A phenylalanine lay at the centre of the site, on a helix of an Hpt domain-containing protein from Desulfobulbus sp., with an aliphatic patch on one side and charged residues on the other. The binder was a nanobody, numbered here sequentially along its chain. All structures and binding outcomes came from computation, not measurement.

Target sequence: MKGQTYRQTIRDHLASAYLLTEEKIDAVLPAFLDTLLAHMLRLEKNLADNDLEQLAKSGHVLKGALLNLGLHELADMAHAIEQCCATPATVPELPQQVSRLRTEIASFTRQAPRRTKQR

Starting nanobody: DVQLVESGGGLVQAGGSLGLSCAASGTTFKILYMGWYRQAPGKQREMVATSTDDGNTKYADSAKGRFTISRDNAKNTVYLQMNSLKPEDTAVYYCNYIPMLPFLRLAEYWGQGTQVTVSS

Structure prediction before any mutation:
Amino acid sequence: MKGQTYRQTIRDHLASAYLLTEEKIDAVLPAFLDTLLAHMLRLEKNLADNDLEQLAKSGHVLKGALLNLGLHELADMAHAIEQCCATPATVPELPQQVSRLRTEIASFTRQAPRRTKQR
Amino acid sequence: DVQLVESGGGLVQAGGSLGLSCAASGTTFKILYMGWYRQAPGKQREMVATSTDDGNTKYADSAKGRFTISRDNAKNTVYLQMNSLKPEDTAVYYCNYIPMLPFLRLAEYWGQGTQVTVSS
């Protein structure tokens, strides 16, 4: 139900901001959602690697993607992760912040086969 | 910057065939949507055939069974094979595509058009 609301928000944004027809939205949306999920997974990998520089960069990429999809509340969550990376006292908050964002993104993205090189 | 290069238009007798191509150049971006549209004099532009990156194709009723869209993802090129052409197929044919841009930014591009004329 919440994921259905996010998908409708994206569709409304693409129609109004880019003037796309429903047919073209249907054609591009699956690839956009798969790519968004890939950005989220990269963010999680950077957290697991304790690589704050790459975590901040992946947070920045995810924020931009969420903004272009019209998901401003989620973009604010990605921005907060970026800020935590730059503020040492808040670094312990990163696992919770990333987990919260993953939960929201997972609610509306297509599941793609996860490509992992390590366990 | 992205550029579309169309080719293959021309004059053909009814019942004949033409192959159109449209190559997207100046980009390494994945192309999510490529399609062929046409506009006859005095008419609105209409869809003819479309292809998405997942391999799905769609055809206007007027094109089914006579036209075939295909794409070469390595060359970012879409093709339209037009067989059993009729005078009603006379139009300017346009290619249309939508790439995946960074940050999931979206843009839509159109070719300049190529004339197809089918004489009876």

That phenylalanine, target Phe32, initially touched the binder's Leu32 in CDR1 and Met100, Leu104 and Leu106 in CDR3. Each variant was built on and compared with the incumbent, the best design so far.

The first variant, p.Thr50Trp in CDR2 with p.Leu106His in CDR3, ranked far lower than the start. Thr50 had made no steady contact, while Leu106 had rested on target Tyr18, Leu20 and Phe32. No reliable pose emerged; a polar histidine may have suited that hydrophobic surface badly, or the tryptophan may have been too bulky.

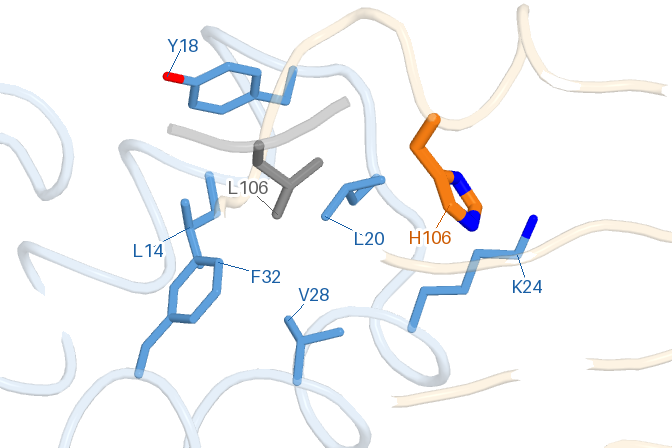
Mutation p.Leu106His overlaid on the earlier pose near target Tyr18, Leu20 and Phe32, with the old side chain gray, the new orange and the target blue. These views use one predicted model apiece and draw its polar contacts as dashes; the description keeps to bonds found in a majority of the models.

With p.Leu32Trp and p.Arg105Leu, predicted binding was weaker. Binder Leu32 had covered target Val28, Ala31 and Phe32, but tryptophan kept only Ala31, suggesting a poor fit. Leu105 settled against target Asn68, while framework Tyr37 gained contact with target Lys24 and binder Ile98 lost it.

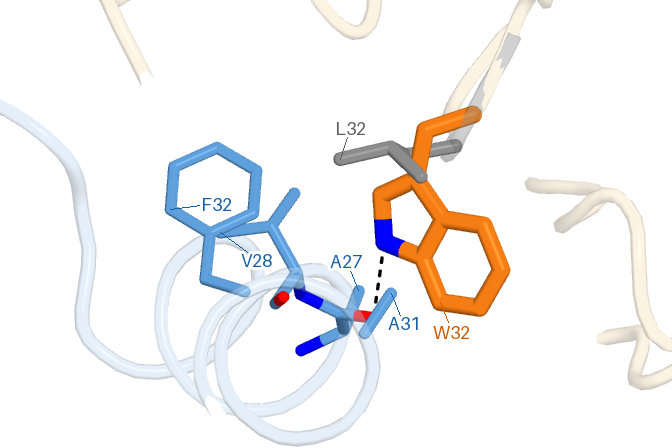
Mutation p.Leu32Trp beside target Val28, Ala31 and Phe32.

Combining p.Ile98Asp and p.Glu108Tyr in CDR3 gave a much poorer predicted binder. Ile98 had lain against target Lys24, and Glu108 had formed a salt bridge with it. The model found no dependable pose, so the new aspartate apparently could not replace that pairing of packing and charge.

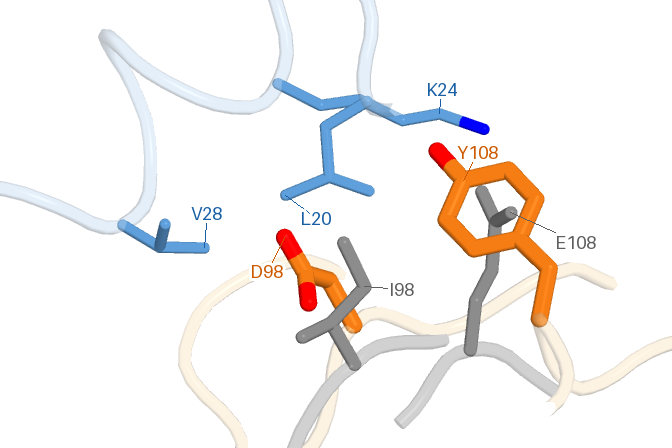
Mutations p.Ile98Asp and p.Glu108Tyr overlaid on the earlier pose near target Leu20, Lys24 and Val28.

A variant carrying p.Tyr33Phe, p.Ile98Leu and p.Arg105Leu ranked about level and was not kept. In CDR1, Phe33 retained target Lys24 and Ala27 but lost Val28. Leu98 added target Leu20, and Leu105 again met target Asn68. These exchanges were either mild or offsetting.

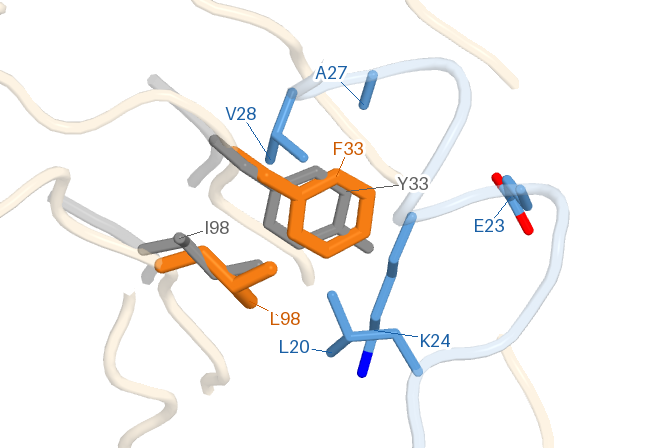
Mutations p.Tyr33Phe and p.Ile98Leu near target Leu20, Lys24, Ala27 and Val28.

The single CDR2 mutation p.Asn56Ser ranked higher and became the incumbent. Neither asparagine nor serine touched the target steadily, so the contacts did not explain the gain.

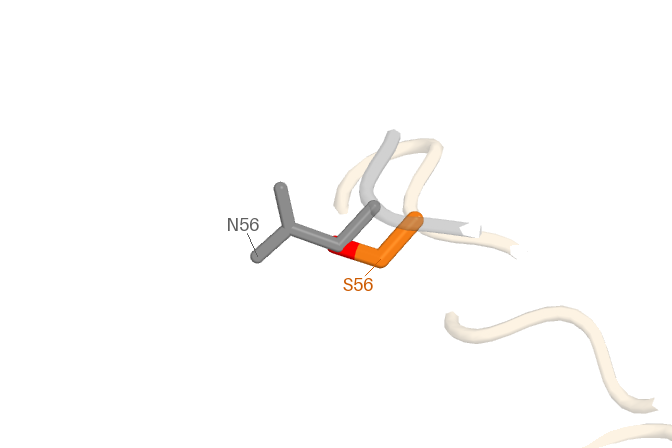
Mutation p.Asn56Ser, with no target residue close enough to draw.

Predicted binding was far weaker with p.Leu106Met and p.Glu108Leu, and the variant could not be placed with confidence. Methionine preserved the hydrophobic character of position 106, but leucine could not form a salt bridge with target Lys24. The lost charge was the likelier cause, though it was not tested alone.

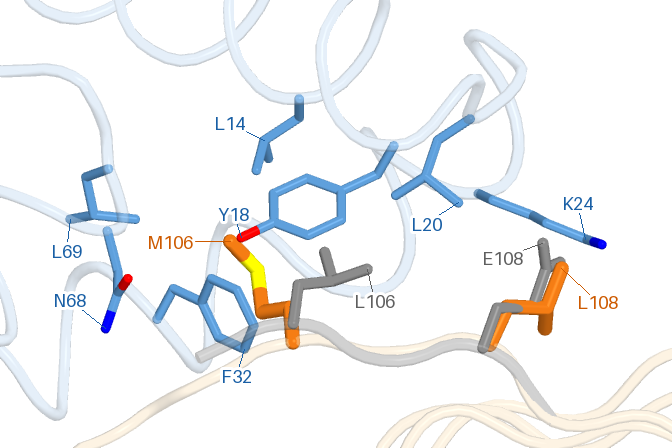
Mutations p.Leu106Met and p.Glu108Leu overlaid on the earlier pose near target Tyr18, Leu20, Lys24 and Phe32.

The CDR2 pair p.Thr50Arg and p.Lys58Asn left the ranking essentially unchanged, and the incumbent stayed. Lys58 gave up a salt bridge to target Glu23, while Arg50 formed one, hydrogen-bonded to that residue's backbone and touched target Ala27. One cation seemed to stand in for another, although binder Ile98 and Met100 lost some packing.

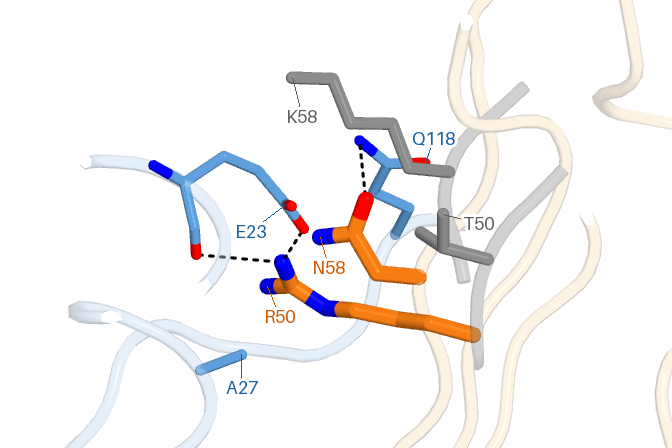
Mutations p.Thr50Arg and p.Lys58Asn with target Glu23, Ala27 and Gln118.

Together, p.Leu32Phe, p.Tyr33Trp and p.Met100Asp ranked far lower, with no trustworthy pose. The original side chains had lined the target helix from Lys24 to Phe32. Larger rings may have crowded it, and aspartate would have brought charge to the nonpolar spot where Met100 had met target Ala31 and Phe32.

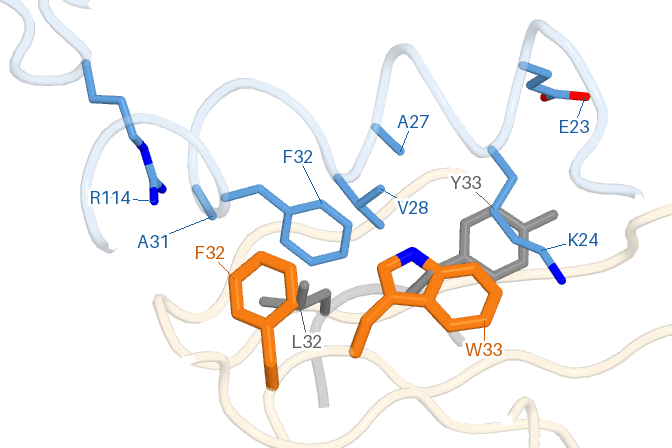
Mutations p.Leu32Phe and p.Tyr33Trp along target Lys24, Ala27, Val28, Ala31 and Phe32.

On its own, p.Thr52Val in CDR2 made no real difference to predicted binding and was set aside. Valine, similar in shape to threonine, sat on target Ala27 just as before. Binder Tyr33 gained a hydrogen bond to target Glu23, without evident benefit.

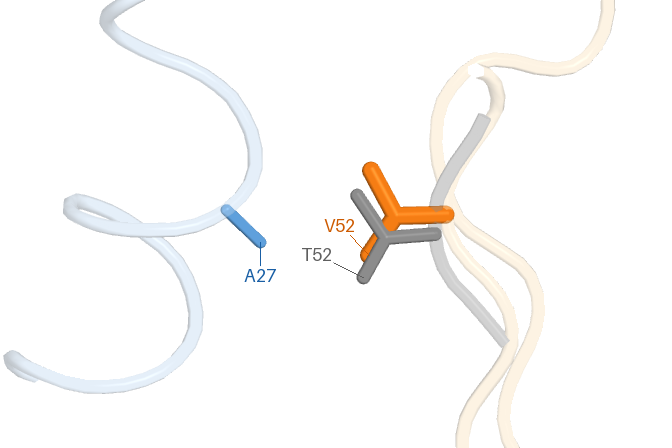
Mutation p.Thr52Val against target Ala27.

The variant with p.Leu104Ile and p.Arg105Glu was a poorer predicted binder. Ile104 kept leucine's contacts with target Phe32, Thr35, Leu36, Ala65 and Leu69 and added a backbone hydrogen bond to Asn68, which position 105 only grazed before and after. Binder Ile98 and Met100 lost packing, however, perhaps because branching or charge reversal shifted the loop.

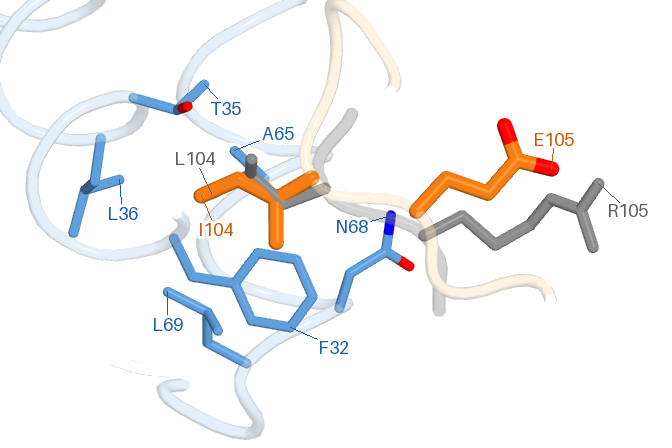
Mutations p.Leu104Ile and p.Arg105Glu near target Phe32, Leu36, Asn68 and Leu69.

Pairing the CDR3 mutations p.Asn96Gly and p.Leu106Phe made predicted binding much weaker and left the pose unresolved. Glycine removed the side chain of a residue that had hydrogen-bonded to target Lys24, and phenylalanine may have been too large beside target Tyr18 and Phe32. Either could have been responsible.

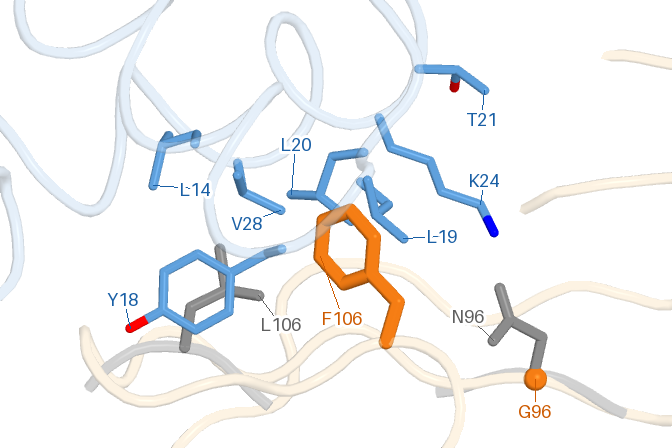
Mutations p.Asn96Gly and p.Leu106Phe overlaid on the earlier pose near target Tyr18, Leu20 and Lys24.

A better predicted binder, and a new incumbent, came from p.Phe29Gly in CDR1, p.Asp53Asn in CDR2 and p.Leu106Pro. Neither Gly29 nor Asn53 made steady contact. Pro106 kept target Tyr18 and traded Leu20 and Phe32 for Leu14 and Asn68, while binder Glu108 picked up target Leu20. Proline may have stiffened CDR3 usefully, but its contribution was not isolated.

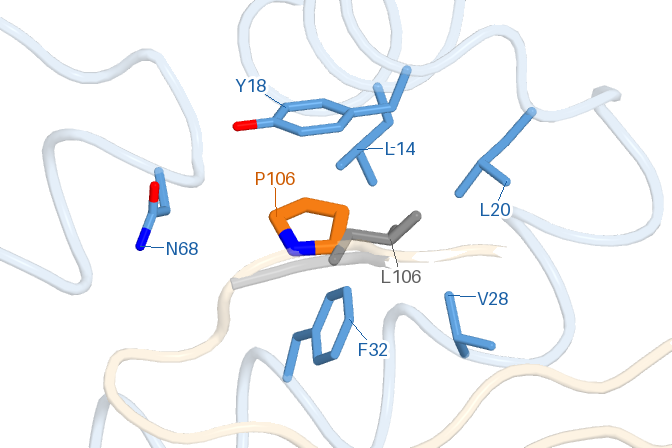
Mutation p.Leu106Pro among target Leu14, Tyr18, Leu20, Phe32 and Asn68.

When p.Thr52Val returned alongside p.Pro99Leu in CDR3, the variant ranked higher, and both were carried forward. Val52 stayed on target Ala27, and Leu99 only brushed target Phe32. Binder Met100 moved from target Ala31 to Thr35, Pro106 moved from target Asn68 to Phe32, and Arg105 gained target Tyr18. Since valine alone had been neutral earlier, a resettling of CDR3 seemed the likelier explanation.

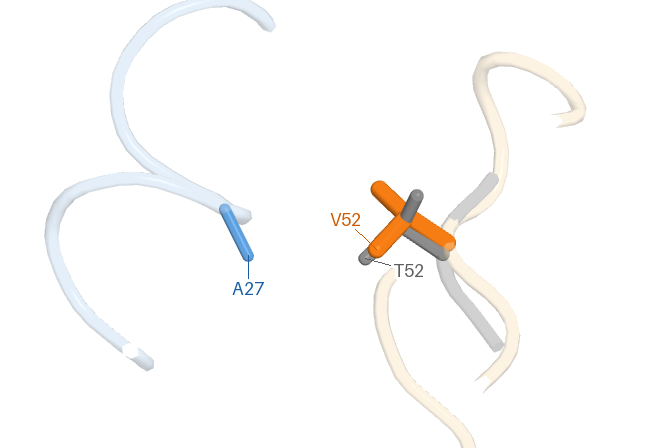
Mutation p.Thr52Val beside target Ala27.

Introducing p.Tyr33Phe with p.Leu104Phe ranked far lower. Phe33 kept tyrosine's contacts, and Phe104 kept leucine's while reaching target His39, though binder Arg105 lost target Asn68. Phe33 had appeared in a neutral variant before, so suspicion fell on an oversized ring at 104, despite its added contact.

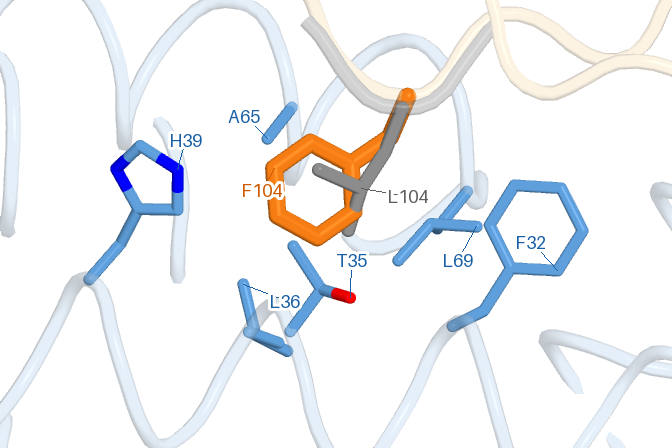
Mutation p.Leu104Phe among target Phe32, Leu36, His39, Ala65 and Leu69.

Predicted binding was weaker for p.Lys30Pro in CDR1 with p.Val52Ala and p.Phe103Ala. Position 30 stayed out of steady contact, and Ala52 still touched target Ala27. In CDR3, Ala103 retained the backbone hydrogen bond to target Asn68 but lost the ring's packing on His60, Val61 and Gly64, plausibly the main cost. Binder Leu104 also slipped off target Phe32.

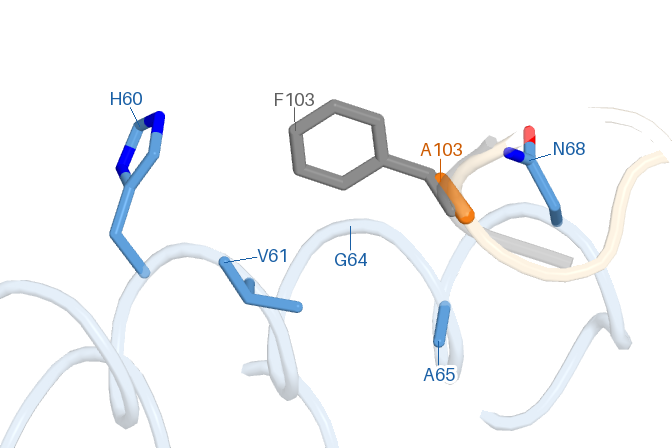
Mutation p.Phe103Ala opposite target His60, Val61, Gly64 and Asn68.

By itself, p.Tyr33Gly produced a far poorer predicted binder. Tyrosine had lain across target Lys24 and Ala27, whereas glycine made no lasting contact. The side chain evidently mattered, although glycine's flexibility could also have loosened CDR1.

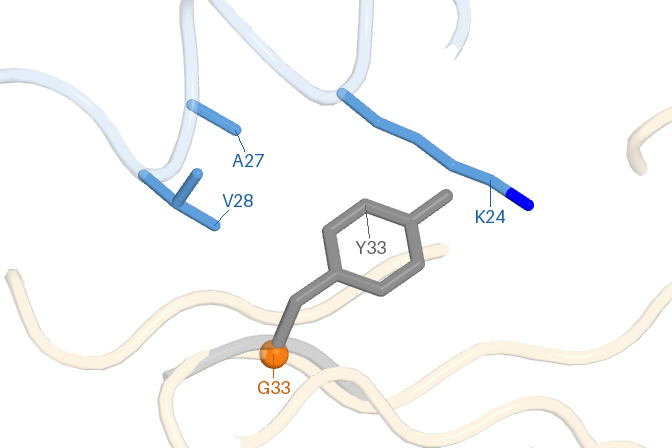
Mutation p.Tyr33Gly facing target Lys24, Ala27 and Val28.

The combination of p.Leu32Tyr, p.Asn53Asp and p.Leu104Asp ranked far below the incumbent. Tyr32 exchanged target Val28 for a hydrogen bond to Thr35, and Asp53 had no stable contact. Asp104 hydrogen-bonded to target His39 but abandoned Phe32, Thr35, Leu36 and Leu69. The new polar bonds probably could not repay the lost hydrophobic burial.

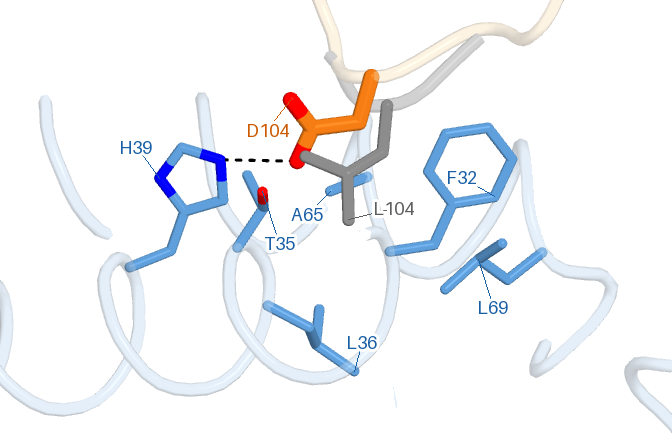
Mutation p.Leu104Asp near target Phe32, Leu36, His39 and Leu69.

With p.Phe103Tyr and p.Leu104Ile, predicted binding was about the same, and the incumbent remained. Tyr103 lost target His60 but held Val61, Gly64 and Asn68, and Ile104 kept leucine's contacts and added target His39. This tolerance suggested that Glu105 had been the greater problem in the earlier isoleucine variant.

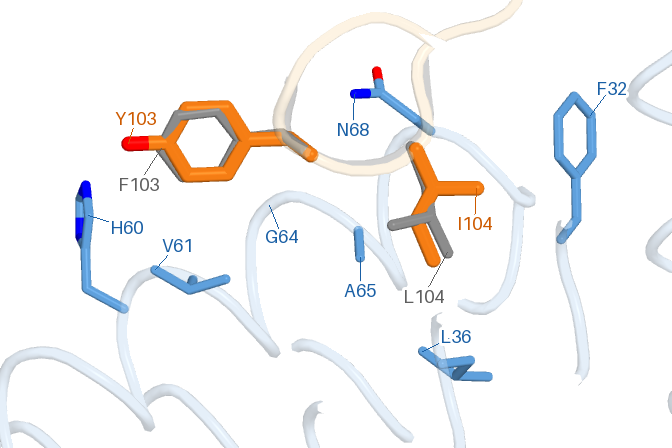
Mutations p.Phe103Tyr and p.Leu104Ile near target Phe32, Leu36, Val61, Gly64 and Asn68.

A variant with p.Lys58Tyr, p.Met100Thr and p.Phe103Val was a much poorer predicted binder. Tyr58 touched target Arg119 in place of the salt bridge to Glu23, and Thr100 lost target Thr35. Val103 gave up target His60 and Val61 while gaining Ala65. These losses may have added up, but none was isolated.

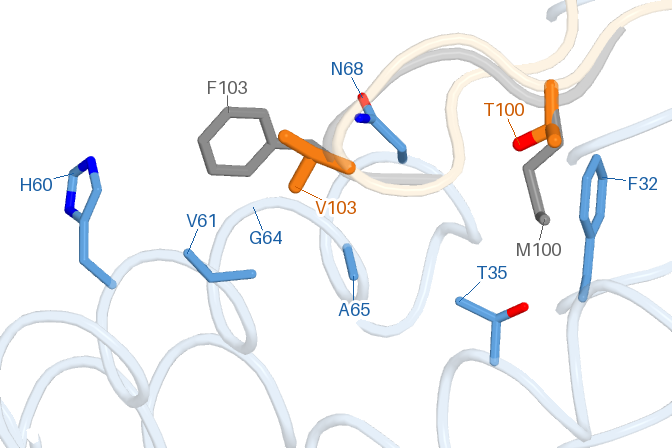
Mutations p.Met100Thr and p.Phe103Val near target Phe32, Thr35, Val61, Gly64 and Ala65.

The best design carried p.Phe29Gly, p.Thr52Val, p.Asp53Asn, p.Asn56Ser, p.Pro99Leu and p.Leu106Pro. It ranked far higher than the start and had a confidently predicted interface.

Final nanobody: DVQLVESGGGLVQAGGSLGLSCAASGTTGKILYMGWYRQAPGKQREMVATSVNDGSTKYADSAKGRFTISRDNAKNTVYLQMNSLKPEDTAVYYCNYILMLPFLRPAEYWGQGTQVTVSS

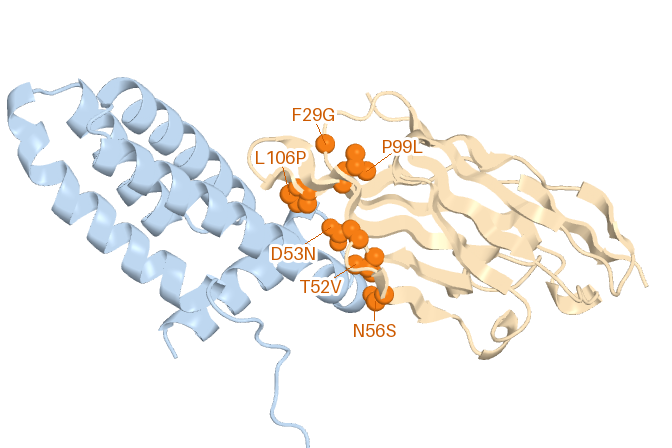
The final complex, with the target pale blue, the binder pale orange and side chains that differ from the start as orange spheres.

The predictions favored hydrophobic packing around target Phe32, flanked by charge pairs. Binder position 104 suited leucine or isoleucine against target Phe32, Leu36 and Leu69, and position 103 suited an aromatic ring over target Val61 and Gly64, with its backbone bonded to Asn68. The best design also used Leu32, Met100 and a compact Pro106 around target Phe32, and an aromatic residue at 33 across target Lys24 and Ala27.

On the polar side, the models favored keeping binder Asn96, Ile98 and Glu108 around target Lys24, and a cation at binder position 58 or 50 for target Glu23. Though mostly inferred from combined mutations, the changes to avoid were large rings at binder positions 32, 104 and 106, acids at 98, 100, 104 and 105, small side chains at 33 and 103, and loss of the charge at 108.